How does an antibody grip a surface crowded with charge? Our site, on a polyketide cyclase from Simkania, consists mostly of strands and loops, where glutamates, lysines and arginines surround a few hydrophobic side chains. Covering those charges displaces water, and a binder has to offer something in return.

The target sequence: MSIFKWNSEFVVEVEMPLQRVWEYCLDFNNWAKGDKRIEYFSCDTKLDLGAQVKGKIKGRPTFVTILVTNFREYERLDTLTKAPFFKQETTFIIEEMSSEKTKLKQKVHVSSPFTLFMKGFYEKHVTTHKDLFLKGLNS

The starting antibody Fv: VH: EVKLVESGGGLVKPGGSLKLSCAASGFTVQKTEMSWVRQTADKRLEWVASITSRGITYYSGSVKGRFTISRDIARNILYLQMSSLRSEDTAMYYCARFIMMQAALTYWGQGTLVTVSA VL: DVVVTQTPLSLPVSLGDQASISCRSSQSLLDNYGENLLEWYLQKPGQSPKLLIYKASNRYSGVPDRFSGSGSGTDFTLKISRVEAEDLGVYYCFQSLQYPYTFGGGTKLEIK

A model of the two together, with the target as the first chain:
Amino acid sequence: MSIFKWNSEFVVEVEMPLQRVWEYCLDFNNWAKGDKRIEYFSCDTKLDLGAQVKGKIKGRPTFVTILVTNFREYERLDTLTKAPFFKQETTFIIEEMSSEKTKLKQKVHVSSPFTLFMKGFYEKHVTTHKDLFLKGLNS
Amino acid sequence: EVKLVESGGGLVKPGGSLKLSCAASGFTVQKTEMSWVRQTADKRLEWVASITSRGITYYSGSVKGRFTISRDIARNILYLQMSSLRSEDTAMYYCARFIMMQAALTYWGQGTLVTVSA
Amino acid sequence: DVVVTQTPLSLPVSLGDQASISCRSSQSLLDNYGENLLEWYLQKPGQSPKLLIYKASNRYSGVPDRFSGSGSGTDFTLKISRVEAEDLGVYYCFQSLQYPYTFGGGTKLEIK
């Protein structure tokens, strides 16, 4: 049995103070800009290790749950989204380069035990979300 | 540009105290993990202490209870308060910034020499 | 505590030679995310240590591609494909998986 696996990474430098980049990454609504399937993200607790972020699915009484699996304030945020036959891990790492410049790295890892061929869909989907995420950051 | 400049080293007698400073520029010490590393005359390197962005401190077993890592956030300075100094503490002391992207001590200062001698 | 052990302690070479340095860890350096948290530093005479390789195999910015790192788990290797005069100095491996962070004992790369 083959497992579908897909990885993506980008690194950018933005002309923005570290704290603004960090706060942008912590707002999960920025992750899914233009995603028509999600109405909003919310978290009932302070965003920290072990926090559960809930994404309201449009037109359904259901939520997707994102677990914070690593949290280093001002430095790193790791998350896990786990669903039947699907797992996505996302990592954001930031580094202060100067008072007005921040380096941001994102890694995405997706795995599924099997299913129909989905590589092209994930590549397009993640590329679209990356572009919208970065556009929102630079606005 | 990231810069780290250590100071406060010198000659001190066993049992004495000394406070090292590390002046940082190009980044905010409060928003990153910072470390002290020392190098003895035989060129061995030893990690000494770290302080995280949240202020949680960690120490090597060789200095725990005698050394205190701290910082002055307003001045952007990292400190190492050394007490009960021993001859084994004689070393070049480096300030270093830990970067999560490399999981490494990526930026180092030039060091300040501490000599503990009777 | 994690102990990392370097061999050799001294490595005499001729310029243009290939050089290889080994680092062994007392326990696996693989983290929960599949990364090997083993780094390599070079310290030239009169200078501070400088990062060469991070996470076992990634060259840091500005490091020439004649440097390569490899290995996983407990066994790691740094290779220099063609040694140049600017490569001389002391090489250290370093583990960042857990506190206390630890360095190898160093390998002095020097001319025969």

Every structure and outcome here is computed, and none has been measured. Numbering is sequential along each chain. Antibody residues carry HC or LC, for heavy or light chain, and all others are the target's. We compare each mutant with the reference, the best design so far.

## HC Lys31

Swapping HC Lys31 to Tyr, in CDR-H1, is predicted to strengthen binding greatly. Both residues lie against Leu18 and Tyr74 and hydrogen-bond to Gln19, so the ring probably suits that nonpolar patch better than a flexible, charged chain. Elsewhere, HC Gln30 reaches Tyr74 and HC Met100 reaches Ile93, while HC Tyr107 loses its hydrogen bond to Glu95. This mutant becomes the reference.

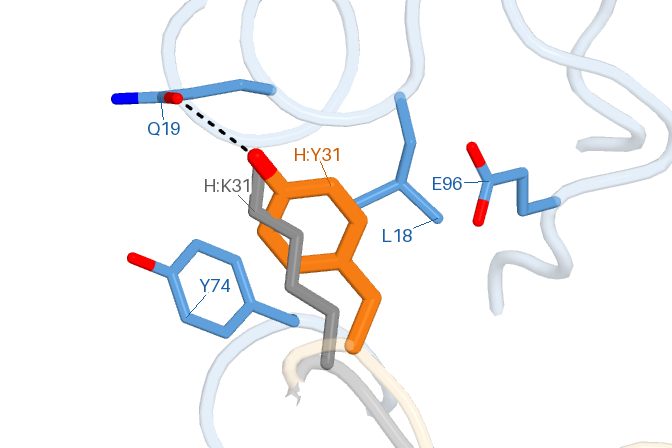
HC Lys31 to Tyr beside Leu18, Gln19 and Tyr74, with the old side chain gray, the new one orange and target residues blue. The close-ups each come from a single predicted structure, whose polar contacts are dashed; the text goes by what most predictions agree on, which may be fewer bonds.

## HC Gln30

Next door, HC Gln30 to Leu leaves the modelled interaction about the same. Either side chain rests on Tyr74, so the amide seems dispensable. HC Tyr31 picks up a contact with Glu96, but we keep the reference.

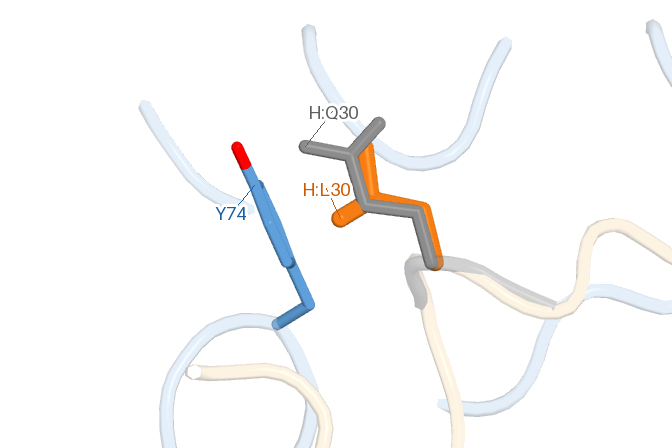
HC Gln30 to Leu beside Tyr74.

## HC Phe27, HC Tyr31 and LC Tyr33

With HC Phe27 to Ala, HC Tyr31 to Val and LC Tyr33 to Lys, the modelled interaction gets much weaker. No reliable pose emerges. The rings had served Glu96, the Leu18 patch, and Arg76 and Asp78, respectively, and we cannot tell which loss matters most.

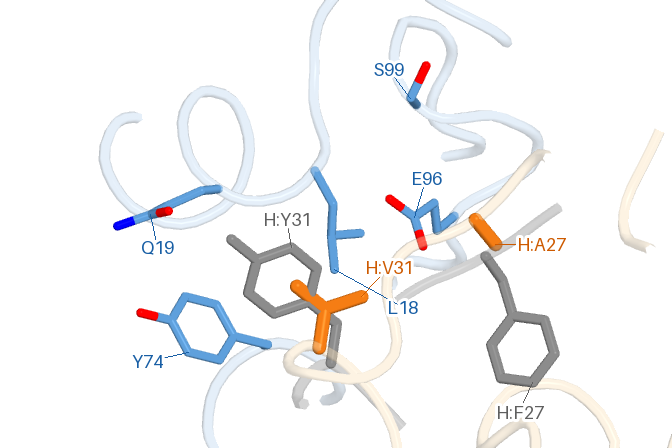
HC Tyr31 to Val and HC Phe27 to Ala, with Leu18, Gln19, Tyr74 and Glu96.

## HC Tyr107

In CDR-H3, HC Tyr107 to His makes no real difference to predicted binding. The tyrosine only grazes Glu95, and histidine finds no lasting partner. Although HC Met101 slips off Glu95 and Leu104, this position looks peripheral. The reference stands.

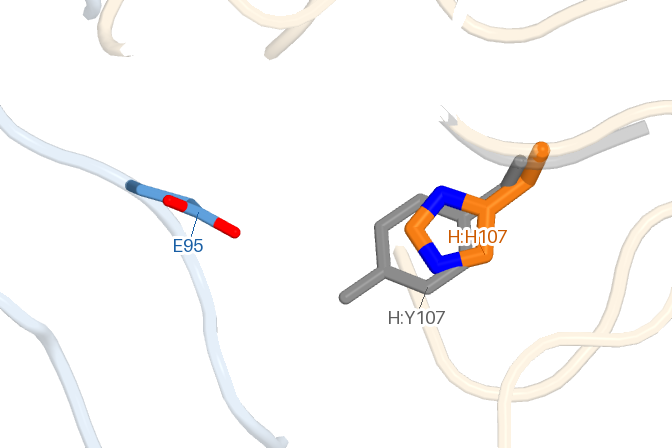
HC Tyr107 to His near Glu95.

## HC Ile99

HC Ile99 to His is predicted to weaken binding severely. Isoleucine sits against Glu95, whereas the mutant cannot be placed with confidence. Histidine can pair with a carboxylate, but perhaps its ring does not fit this part of CDR-H3.

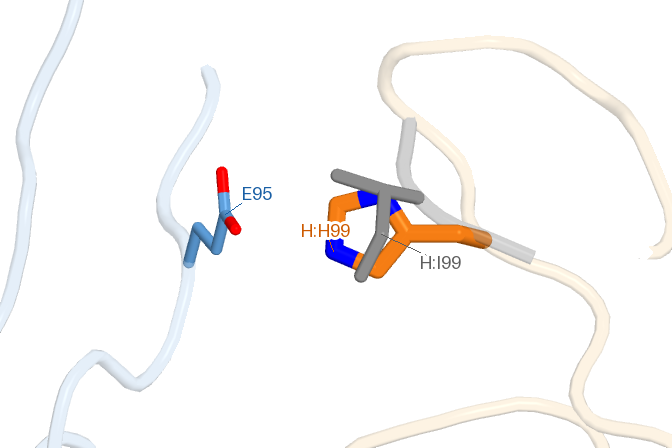
HC Ile99 to His near Glu95.

## HC Thr32, HC Tyr107 and LC Glu35

Combine HC Thr32 to Met, HC Tyr107 to Phe and LC Glu35 to Pro, and the modelled interaction gets far weaker, with no dependable pose. The HC residues had only brushed Glu75 and Glu95. Proline removes a salt bridge to Lys107 and could distort CDR-L1, which makes it a suspect, though an unproven one.

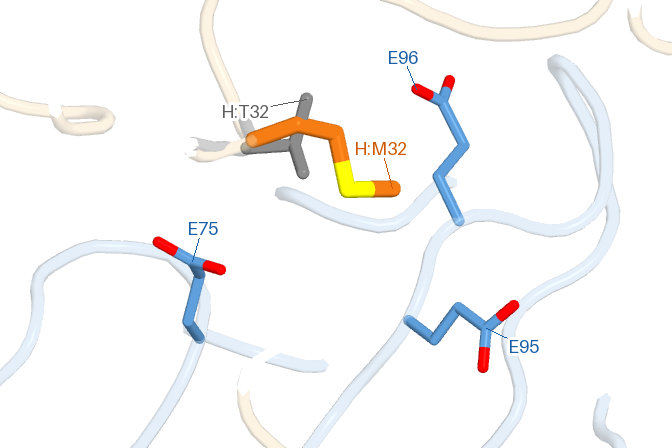
HC Thr32 to Met, laid onto the reference pose, with Glu75, Glu95 and Glu96.

## HC Tyr31

Changing HC Tyr31 to Met is predicted to weaken binding. Methionine still covers Leu18 and Tyr74, but touches Gln19 without hydrogen-bonding, and HC Gln30 leaves Tyr74. Since lysine made that hydrogen bond and also trailed tyrosine, I infer that the ring itself matters.

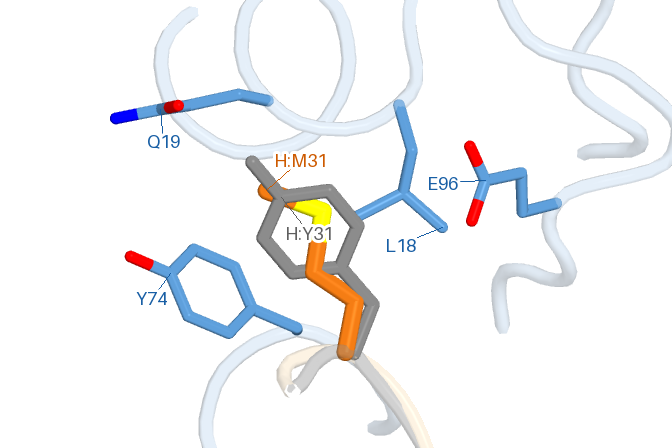
HC Tyr31 to Met among Leu18, Gln19 and Tyr74.

## HC Arg54 and HC Ile99

Pairing HC Arg54 to Ala with HC Ile99 to Leu makes the modelled interaction much weaker, and the pose uncertain. Alanine cannot replace the CDR-H2 arginine's salt bridges to Asp48 and Glu73, or its contact with Phe71. But leucine also changes the shape beside Glu95, so either swap could be responsible.

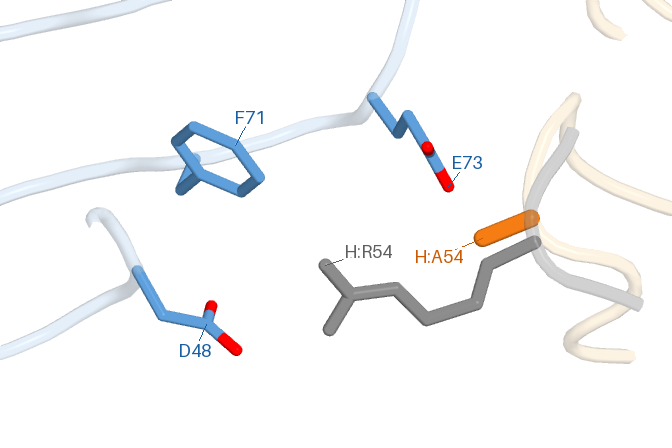
HC Arg54 to Ala, with Asp48, Phe71 and Glu73.

## HC Ile99 again

Predicted binding holds roughly steady with HC Ile99 to Thr. The contact with Glu95 survives, although LC Tyr33 loses its hydrogen bond to Asp78. Threonine branches at the beta carbon like isoleucine, and unlike histidine or leucine, so shape may matter more here than polarity. The reference is unchanged.

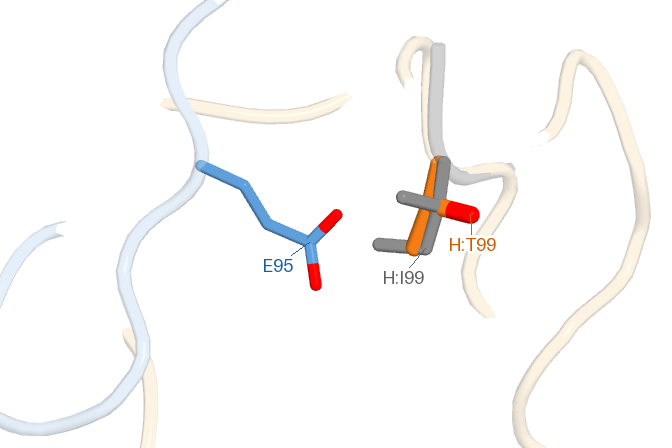
HC Ile99 to Thr beside Glu95.

## HC Gly26, HC Tyr31 and HC Ser53

Together, HC Gly26 to Lys, HC Tyr31 to Ser and HC Ser53 to Lys are predicted to weaken binding sharply. No convincing complex forms. The ring on Leu18 and Tyr74 is gone, and long cations replace small residues near Ser98 and the Glu73 backbone. Both lost packing and crowding are plausible.

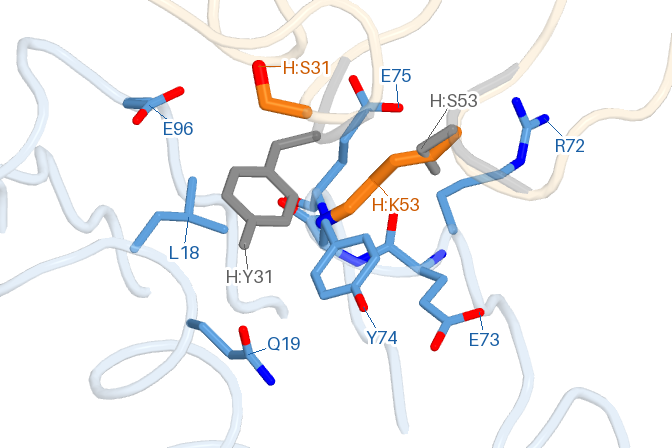
HC Ser53 to Lys and HC Tyr31 to Ser, laid onto the reference pose, with Leu18, Gln19, Glu73 and Tyr74.

## HC Thr28 and HC Met100

The swaps HC Thr28 to Asn and HC Met100 to Asp leave the modelled interaction far weaker, without a trustworthy pose. Threonine had hydrogen-bonded to Glu96, and methionine had stretched across Arg72, Glu75, Arg76 and Ile93. A short carboxylate probably suits that span poorly, even with arginines nearby, but it is not tested alone.

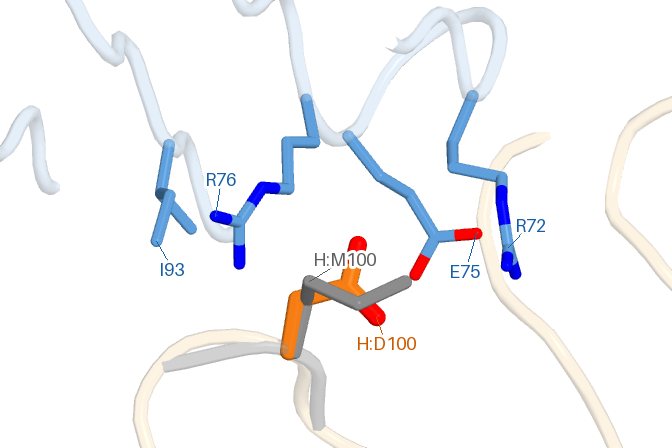
HC Met100 to Asp, laid onto the reference pose, with Arg72, Glu75, Arg76 and Ile93.

## HC Gly26, HC Arg54 and HC Arg97

When we swap HC Gly26 to Ser, HC Arg54 to Lys and HC Arg97 to His, the modelled interaction gets much weaker. The placement is unresolved. Lysine keeps the charge but may not bridge Asp48 and Glu73 as arginine does, and histidine may fall short of the Glu96 backbone. The serine, near Met97 and Ser98, could contribute too.

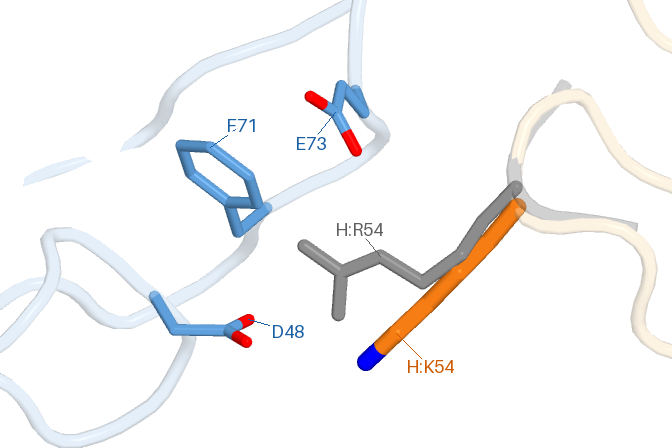
HC Arg54 to Lys, laid onto the reference pose, with Asp48, Phe71 and Glu73.

## HC Thr28 and HC Ser53

HC Thr28 to His with HC Ser53 to Thr is predicted to strengthen binding. Histidine preserves the hydrogen bonding to Glu96 and also leans on Glu96 and Ser99. Threonine still bonds to the Glu73 backbone and adds contact with Tyr74 and Glu75. Meanwhile, HC Glu33 gains a backbone hydrogen bond to Glu75, and HC Gln30 leaves Tyr74. Extra packing around existing bonds likely helps, though we cannot divide the credit. Both swaps enter the reference.

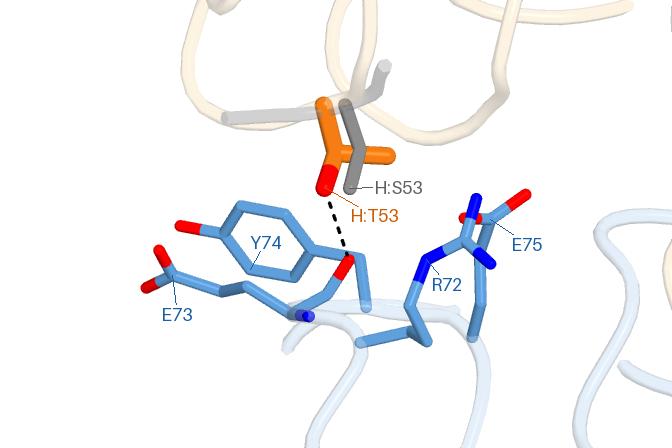
HC Ser53 to Thr, with Glu73, Tyr74 and Glu75.

## HC Thr53 and HC Gln102

Now HC Thr53 to Asn and HC Gln102 to Arg make the modelled interaction far weaker, leaving no credible pose. Asparagine lacks the hydroxyl and methyl that threonine presents to Glu73, Tyr74 and Glu75. Glutamine had only skimmed Glu95, and any attraction from arginine does not rescue the pair.

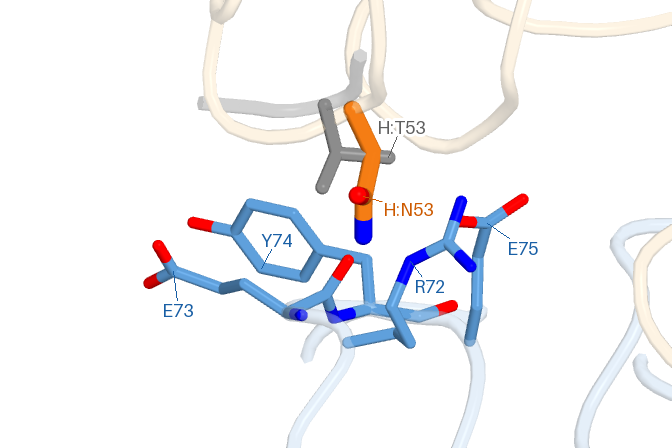
HC Thr53 to Asn, laid onto the reference pose, with Glu73, Tyr74 and Glu75.

## HC Phe98 and LC Tyr99

A mutant with HC Phe98 to Asp and LC Tyr99 to His is predicted to weaken binding greatly. Its pose is undetermined. These rings hardly reach Glu75 and Arg72, so the contacts explain little. They may instead support the antibody's own loops.

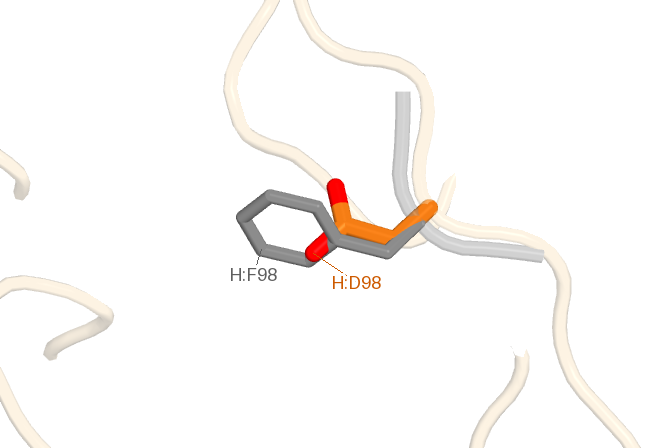
HC Phe98 to Asp, laid onto the reference pose, with no target residue close enough to draw.

## HC Thr53 and HC Met101

With HC Thr53 to Asn and HC Met101 to Phe, the modelled interaction gets weaker. The pose shifts. Asparagine trades the Glu73 backbone for Glu75, while phenylalanine keeps methionine's partners around Ile93 and Lys103, adding Lys105 and a backbone hydrogen bond to Glu95. New bonds reach Met97 and Ser99, but HC Arg54 loses Asp48 and HC Glu33 loses Glu75. The gains apparently fail to cover the losses.

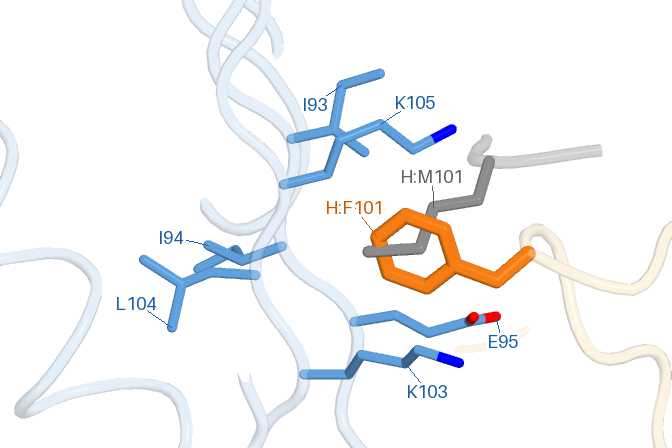
HC Met101 to Phe, with Ile93, Ile94, Glu95, Lys103, Leu104 and Lys105.

## HC Gly26, HC Ile99 and HC Gln102

Swapping HC Gly26 to Ile, HC Ile99 to Thr and HC Gln102 to Glu is predicted to strengthen binding. Isoleucine settles on Ser98, which glycine scarcely reached, and threonine stays against Glu95. The new glutamate puts like charges together at Glu95, and HC Thr53 loses Tyr74, so the contacts explain the gain only partly. Threonine alone was neutral earlier, hinting at the other swaps. All three enter the reference.

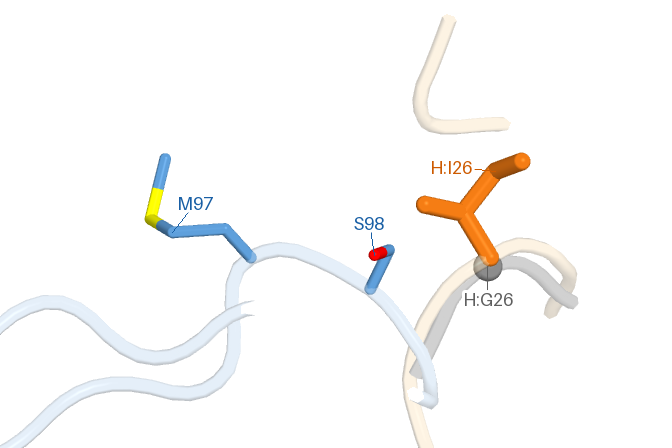
HC Gly26 to Ile beside Met97 and Ser98.

## What this target wants

That last mutant is the best overall, with a confidently modelled interface and predicted binding far stronger than at the start. It carries HC Ile26, HC His28, HC Tyr31, HC Thr53, HC Thr99 and HC Glu102.

Its sequence: VH: EVKLVESGGGLVKPGGSLKLSCAASIFHVQYTEMSWVRQTADKRLEWVASITTRGITYYSGSVKGRFTISRDIARNILYLQMSSLRSEDTAMYYCARFTMMEAALTYWGQGTLVTVSA VL: DVVVTQTPLSLPVSLGDQASISCRSSQSLLDNYGENLLEWYLQKPGQSPKLLIYKASNRYSGVPDRFSGSGSGTDFTLKISRVEAEDLGVYYCFQSLQYPYTFGGGTKLEIK

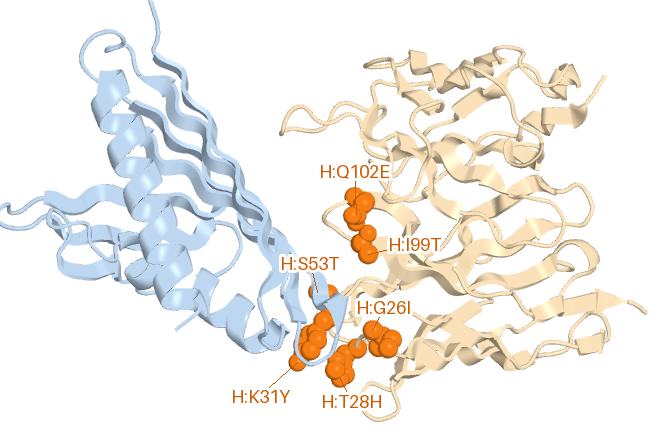
The final complex, with the target pale blue, the antibody pale orange and side chains changed from the start as orange spheres.

The predictions most clearly favor tyrosine at HC 31, covering Leu18 and Tyr74 while bonding to Gln19, and a beta-branched residue at HC 99, beside Glu95. They also favor HC His28 and HC Thr53 as a pair, adding packing to hydrogen bonds at Glu96 and Glu73. HC Ile26 and HC Glu102 are supported only in combination.

With less certainty, they favor keeping the salt bridges of HC Arg54 and LC Glu35, the backbone bond from HC Arg97, and the long nonpolar chains of HC Met100 and HC Met101. HC 30 and HC 107 look more forgiving. The models argue against histidine at HC 99, a flexible chain at HC 31, and stripping several aromatic rings at once, even ones that hardly touch the target.